Tuning an antibody Fv against a bacterial flavodoxin-like fold domain-containing protein

Target sequence: MEQEKINHCDTIIFIYPVFWTEAPAKLVGWFDRVWTYGFAYGNRSMKKLDKAYVICIAGRSLSHLQEHGHLQSMKSVMLEDRIFDRAKSKELIVLDSMTKFNEEVRRLNWDKHLHTVYQLGQSL

Starting Fv, with heavy (HC) and light (LC) chains each numbered sequentially: VH: QVQLKQSGPGLVQPSQSLSITCTVSGFSLTDYDVHWVRQSPGKGLEWLGVIRTGKKNKYNTPFTSRLSINKDNSKSQVFFKMNSLQSNDTAIYYCARTAPGSKYIIEYWGQGTLVTVSA VL: DILLTQSPVILSVSPGERVSFSCRASQSVNDFLHWYQQRTNGSPRLLIKYATSLNDGIPSRFSGSGSGTDFTLSINSVESEDIADYYCQQVYKYPYTFGAGTKLELK

The predicted pose of the binder on its target:
């Protein structure tokens, strides 16, 4: 049971590709089924986690997402609403510029992003 | 602990060959690329090439005809050989490893090998 | 080859001053640029990776900014241990290239 798994861990990590500023349907549906009354809100039985990370893979650059308000919308949904106070600390990390338009630049960015994620894993 | 230890300094006569052995510890040569960089008063830091895991070596264009880099994974050694040295090849030569999880960040450097090409 | 032009050649500062190092690329390297410190008789030490990311173990007084062709390394309050040569390196395209360096010295 997903709710039992959450209550037996200290850290949760959501990793997903960004589709139209939003998470994929599978992850949205996961929140619909798991973030329920009595668990995530109301008489909530969910423990307060130590850390929550949201790792998003985006085709657009980080500066593009910021300029168009998309980054703020992603943070509002994932950090300020879904996670909110359910973790002691929370962070959203964008692995940006992953468009397939320029394959060599995409490969360079992927290596940079893998290094970023590697360092995050070492700190857990 | 990651270490790269290079063979000692060399005096080379013009037109002769240079050989440097880079002995590594704290990691496996099957997992990491090793770069070679030299530093001279005239040209500063100059990237020479890389021996890559599972891919062909890359060499800086001026060196392609006279530089070879090989390794022995079981001995944890990388071998740098450059032919036809001239006085402007006088430099400190470094071997260096990439950062964990990256192929493009050169992070761990050997102590350097001073190579002097006598006139 | 991508040319990296560092300026100035020498920076002379007093301890506690803020200092900035410039690196300009002959073509865009996006953010695939690293900064190194080299003390006398030492090997290069990685400071900043990908233009802006502080490497582990590097004091927070160091920072990097820029993208494309114009890059800056900054020290917000210079300490005596920061006396060294500073180099930028691009890893966007083979062959990788370095700038000629900027020497930081105390007045």
């Amino acid at each position: 049971m997903e709710q039992e798994k959450i209550n037996h861990c200290d850290t949760i990590i959501f990793i997903y590709p960004v589709f139209w500023t939003e998470a994929p349907a599978k992850l949205v549906g996961w929140f619909d089924r798991v973030w329920t009354y009595g668990f995530a809100y109301g008489n909530r039985s969910m423990k307060k986690l130590d850390k929550a990370y949201v790792i998003c893979i985006a085709g657009r650059s980080l500066s593009h997402l910021q300029e168009h308000g998309h980054l703020q919308s992603m943070k509002s949904v994932m950090l300020e609403d879904r996670i909110f106070d359910r973790a002691k600390s929370k962070e959203l990390i964008v692995l940006d510029s992953m468009t397939k338009f320029n394959e060599e630049v995409r490969r360079l960015n992927w290596d940079k992003h893998l290094h970023t994620v590697y360092q995050l894993g070492q700190s857990l | 602990q990651v270490q790269l230890k290079q063979s000692g300094p060399g005096l080379v006569q013009p037109s002769q060959s240079l050989s440097i052995t880079c002995t590594v510890s704290g990691f496996s040569l099957t997992d990491y690329d090793v770069h070679w960089v030299r530093q001279s008063p005239g040209k500063g830091l100059e990237w020479l090439g890389v021996i890559r895991t599972g891919k062909k070596n890359k060499y800086n264009t001026p060196f392609t005809s006279r530089l070879s880099i090989n390794k022995d994974n079981s001995k944890s050694q990388v071998f740098f050989k450059m032919n036809s040295l001239q006085s402007n090849d006088t430099a400190i030569y470094y071997c260096a490893r990439t950062a964990p999880g990256s192929k493009y960040i050169i992070e761990y450097w050997g102590q350097g090998t001073l190579v002097t090409v006598s006139a | 080859d991508i040319l990296l032009t560092q300026s100035p050649v020498i920076l002379s500062v007093s301890p506690g001053e803020r200092v900035s190092f410039s690196c300009r690329a002959s073509q865009s390297v996006n953010d695939f640029l690293h900064w190194y410190q080299q003390r006398t008789n030492g090997s290069p030490r990685l400071l900043i990776k990908y233009a802006t990311s502080l490497n582990d173990g590097i004091p927070s007084r160091f920072s990097g900014s820029g993208s494309g062709t114009d890059f800056t390394l900054s020290i917000n309050s210079v300490e005596s241990e920061d006396i060294a040569d500073y180099y930028c390196q691009q890893v966007y395209k083979y062959p990788y290239t370095f700038g000629a360096g900027t020497k930081l010295e105390l007045k």

All structures and binding effects here were computed and would need confirming by experiment.

The first candidate was LC Y96L, at a CDR-L3 tyrosine that made no steady contact with the target. The variant showed improved predicted binding and became the running best. The leucine made no lasting contact either, so the contacts did not explain the gain.

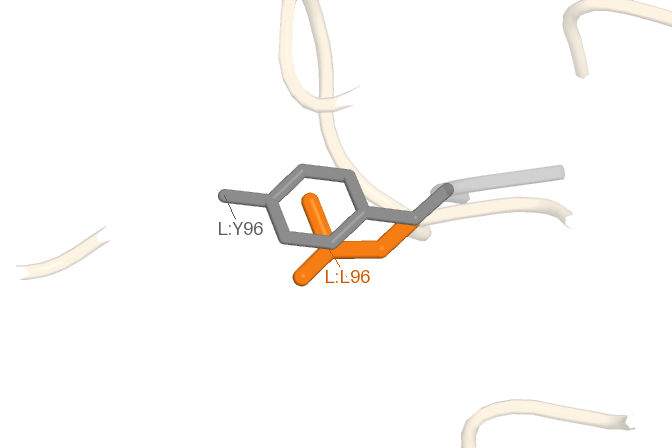
LC Y96L, with the old side chain in gray and the new in orange; target residues, blue in these close-ups, are too distant to appear. Each close-up shows one of several predicted models, with close polar atoms joined by dashes; the text counts only contacts that most of the models share.

HC S102P replaced a CDR-H3 serine that hydrogen-bonded to target D111 and rested against H115. Against the running best, the computed outcome was strongly negative for binding. No reliable complex emerged. Proline has no hydroxyl and constrains the backbone, which may have distorted the loop.

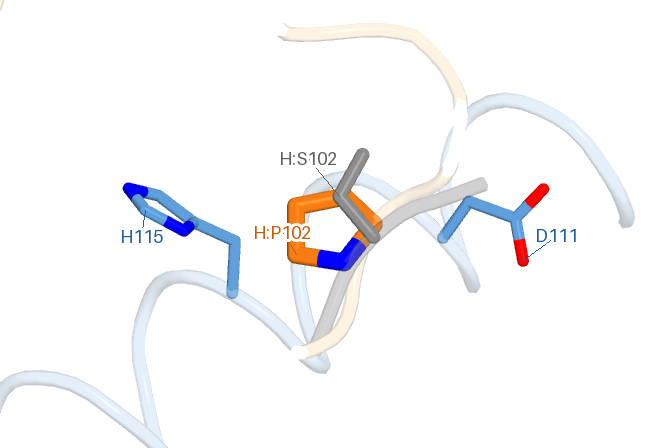
HC S102P with target D111 and H115.

LC Y50L changed a CDR-L2 tyrosine that hydrogen-bonded to target D111 and lay against K112. Our calculations indicated that it heavily disfavored complex formation. The Fv could not be placed with confidence. Leucine probably could not match the ring's flat surface along the lysine, and it offered no hydrogen bond.

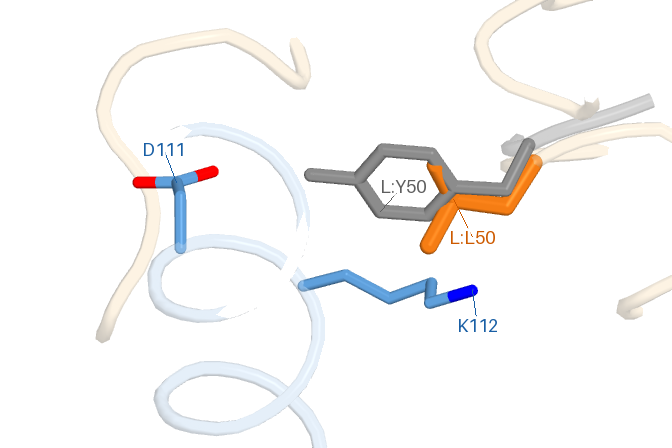
LC Y50L with target D111 and K112.

HC P100F came next, at a CDR-H3 proline that sat against target Y118 and hydrogen-bonded to H115 through its backbone. According to the prediction, it made the binder worse at holding the target. The binding mode became uncertain, perhaps because a compact, rigid residue had been setting the loop's shape.

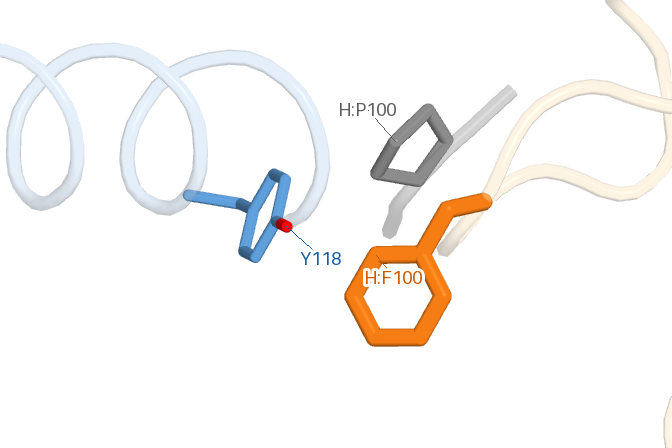
HC P100F with target Y118.

HC G101Y added a side chain in CDR-H3, where glycine had made a backbone-to-backbone hydrogen bond with target H115. The complex was predicted to form more readily, and the replacement was kept. The tyrosine settled against target L114 and Y118, although the glycine's hydrogen bond and the contact between HC S102 and target H115 dropped out. Covering that hydrophobic patch likely outweighed those losses.

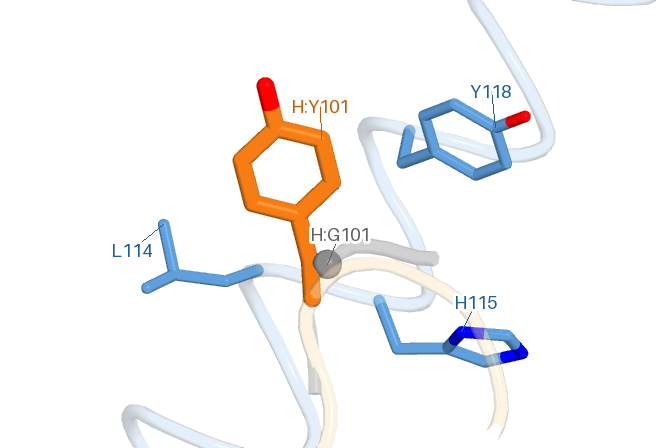
HC G101Y with target L114, H115 and Y118.

LC Y50F removed just the hydroxyl from the tyrosine lying against target K112. Predicted affinity fell. Phenylalanine preserved the K112 contact, which suggested that the hydroxyl mattered too. It had reached target D111 in the starting model, but that bond was not seen in the running best, so this explanation remained tentative.

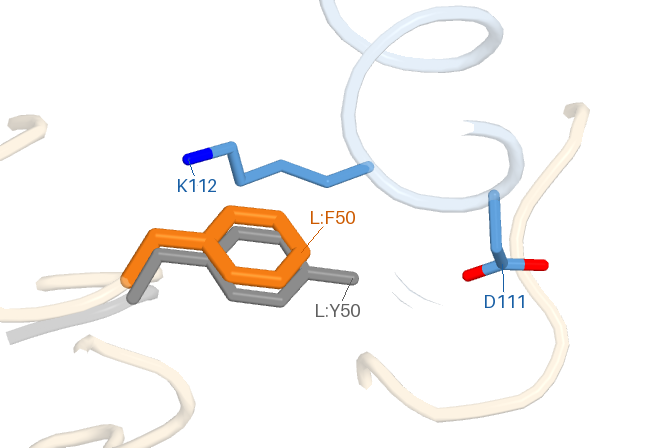
LC Y50F with target D111 and K112.

LC Y50G removed the whole side chain from that same spot beside target K112. The variant showed greatly reduced binding in the model, with no dependable placement on the target. Alongside the leucine and phenylalanine results, this pointed to the aromatic ring as the main requirement, with the hydroxyl adding something further.

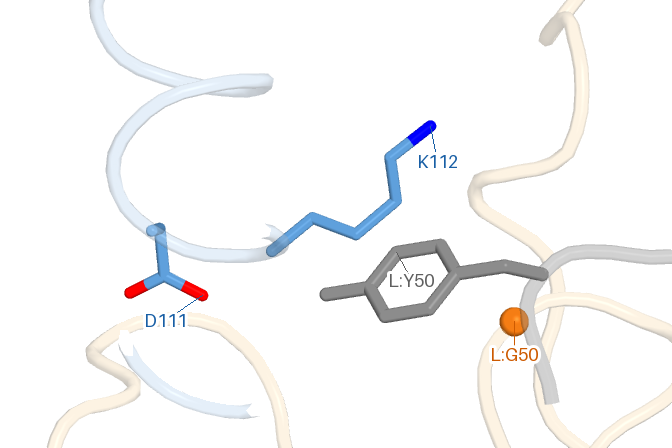
LC Y50G with target D111 and K112.

HC Y104R swapped out a CDR-H3 tyrosine that touched target L108 and D111. The computed outcome was positive for binding, making this the running best. Arginine kept only the L108 contact. Its aliphatic stem could plausibly cover the leucine while its charge complemented the nearby aspartate, though it formed no salt bridge in the model.

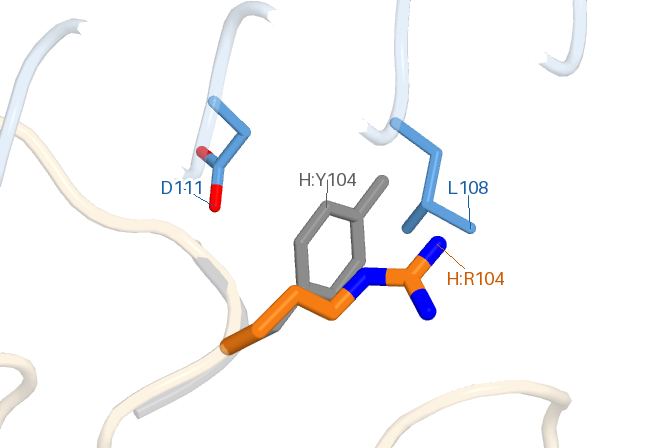
HC Y104R with target L108 and D111.

HC S102K revisited the CDR-H3 serine, which by then was back against target H115. Our calculations indicated that lysine strongly disfavored complex formation. It gave no trustworthy structure of the complex. Taken with the proline result, this suggested a tight site that suited a small, unconstrained residue; a positive charge near target K112 may also have hurt.

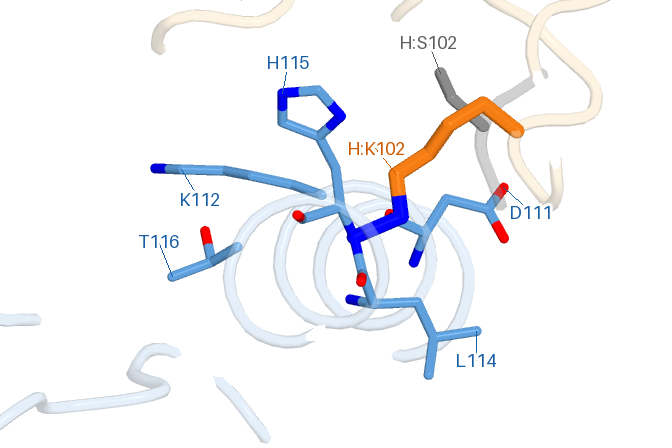
HC S102K with target D111, K112, L114, H115 and T116.

LC F32Y added a hydroxyl to a CDR-L1 ring that contacted target L108, N109 and K112. According to the prediction, the binder became worse at holding the target. Yet the tyrosine still lay against L108 and K112, and it hydrogen-bonded to N109 and the L108 backbone. Those bonds may not have repaid the cost of stripping water from the hydroxyl.

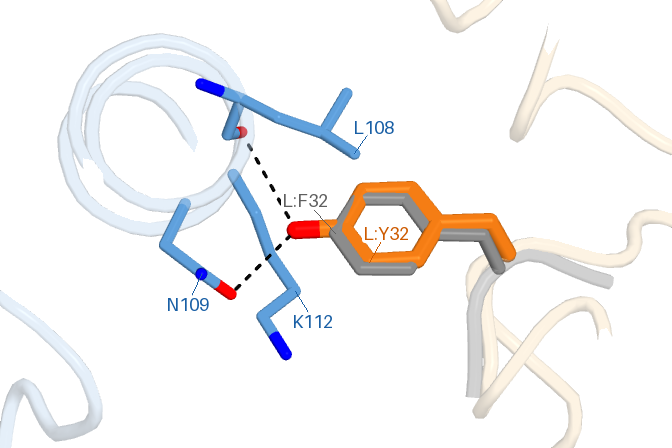
LC F32Y with target L108, N109 and K112.

LC F32L put a branched side chain in place of the same ring across target L108, N109 and K112. The complex was expected to form far less readily. Leucine reached only L108, and a hydrogen bond from LC D56 to target Q119 also disappeared. The site seemed to need a broad aromatic surface, preferably without a polar tip.

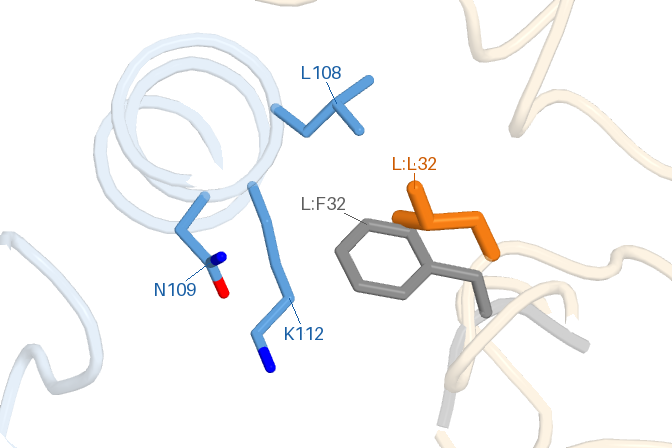
LC F32L with target L108, N109 and K112.

LC D31N neutralized a CDR-L1 aspartate that formed a salt bridge with target K112. With this replacement, modelled affinity dropped. Asparagine only grazed the lysine, and a regained hydrogen bond from HC S102 to target D111 did not compensate. Since the side chains are similar in size, the lost charge was the likely cause.

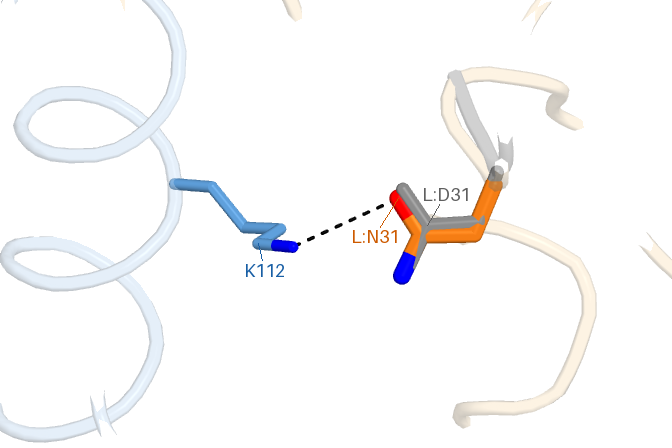
LC D31N with target K112.

HC I105L moved the branch point of a CDR-H3 side chain resting on target H115. The variant showed improved predicted binding and took over as the running best. Leucine kept the H115 contact, while HC K103 traded its backbone hydrogen bond to target D111 for a salt bridge. The altered shape may have let the loop settle into that charge pairing.

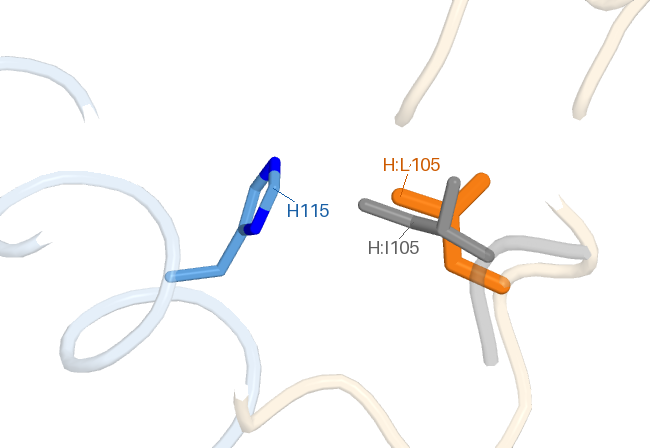
HC I105L with target H115.

LC D56Q changed a CDR-L2 aspartate that, at this stage, only brushed target Q119. The computed outcome was essentially flat for binding, so the running best stood. Glutamine made similarly faint contact, as might be expected at the edge of an interface.

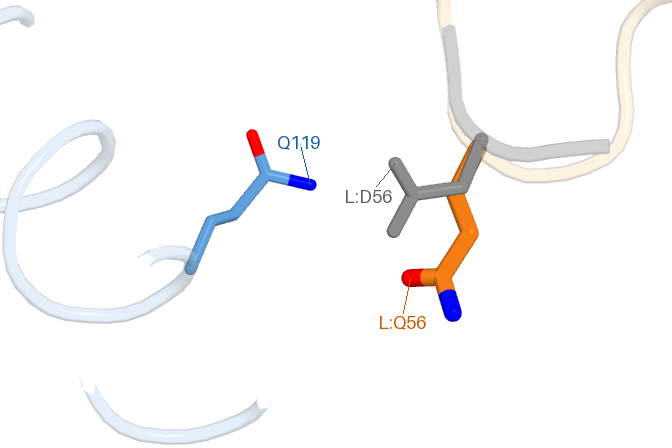
LC D56Q with target Q119.

HC Y101S shrank the CDR-H3 tyrosine covering target L114 and Y118. Our calculations indicated that it sharply disfavored complex formation, and no convincing binding mode remained. Serine was presumably too small and polar to cover the patch. Glycine had supported a complex earlier, however, so the missing ring may not have been the whole story.

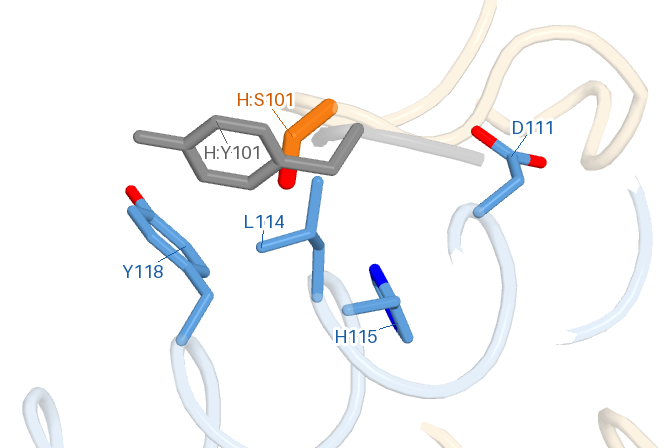
HC Y101S with target D111, L114, H115 and Y118.

The best design overall combined HC G101Y/Y104R/I105L with LC Y96L. Its predicted binding was far better than that of the starting Fv, with moderate confidence in the modelled interface.

Final sequences: VH: QVQLKQSGPGLVQPSQSLSITCTVSGFSLTDYDVHWVRQSPGKGLEWLGVIRTGKKNKYNTPFTSRLSINKDNSKSQVFFKMNSLQSNDTAIYYCARTAPYSKRLIEYWGQGTLVTVSA VL: DILLTQSPVILSVSPGERVSFSCRASQSVNDFLHWYQQRTNGSPRLLIKYATSLNDGIPSRFSGSGSGTDFTLSINSVESEDIADYYCQQVYKYPLTFGAGTKLELK

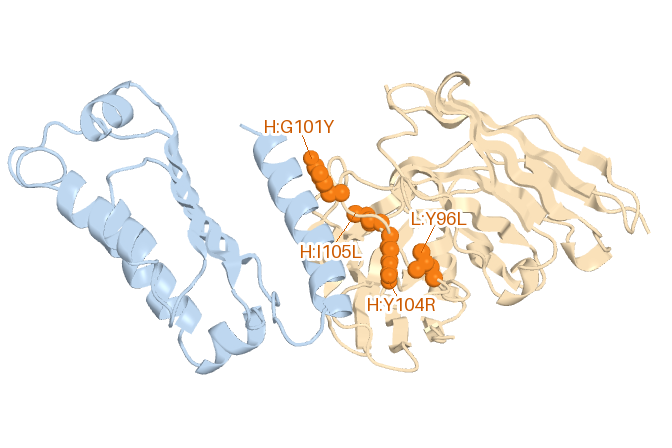
The whole final complex, with the target in pale blue, the binder in pale orange and the side chains that differ from the start as orange spheres.

For this target, the predictions favored a binder that covered the helical surface from V105 to Y118 and paired with its charges. In CDR-H3, that meant proline at HC 100 and tyrosine at HC 101 over the target's L114/Y118 patch, small HC S102 and aliphatic HC L105 against target H115, and HC R104 over target L108. HC K103 supplied a positive charge for target D111, though it was never varied.

On the light chain, they favored a negative charge at LC 31 and tyrosine at LC 50 for target K112, plus phenylalanine at LC 32 over target L108 and N109. LC K49, against target H115, and LC Y92, against target V105 and L108, also lined the interface but went untested. Leucine was preferred at LC 96 for unclear reasons, and LC 56 tolerated glutamine.

The predictions argued most strongly against losing the rings at HC 101, LC 32 and LC 50, and against proline or lysine at HC 102. They also disfavored phenylalanine at HC 100, neutralizing LC D31, removing the hydroxyl at LC 50, and adding one at LC 32, even though it brought new hydrogen bonds.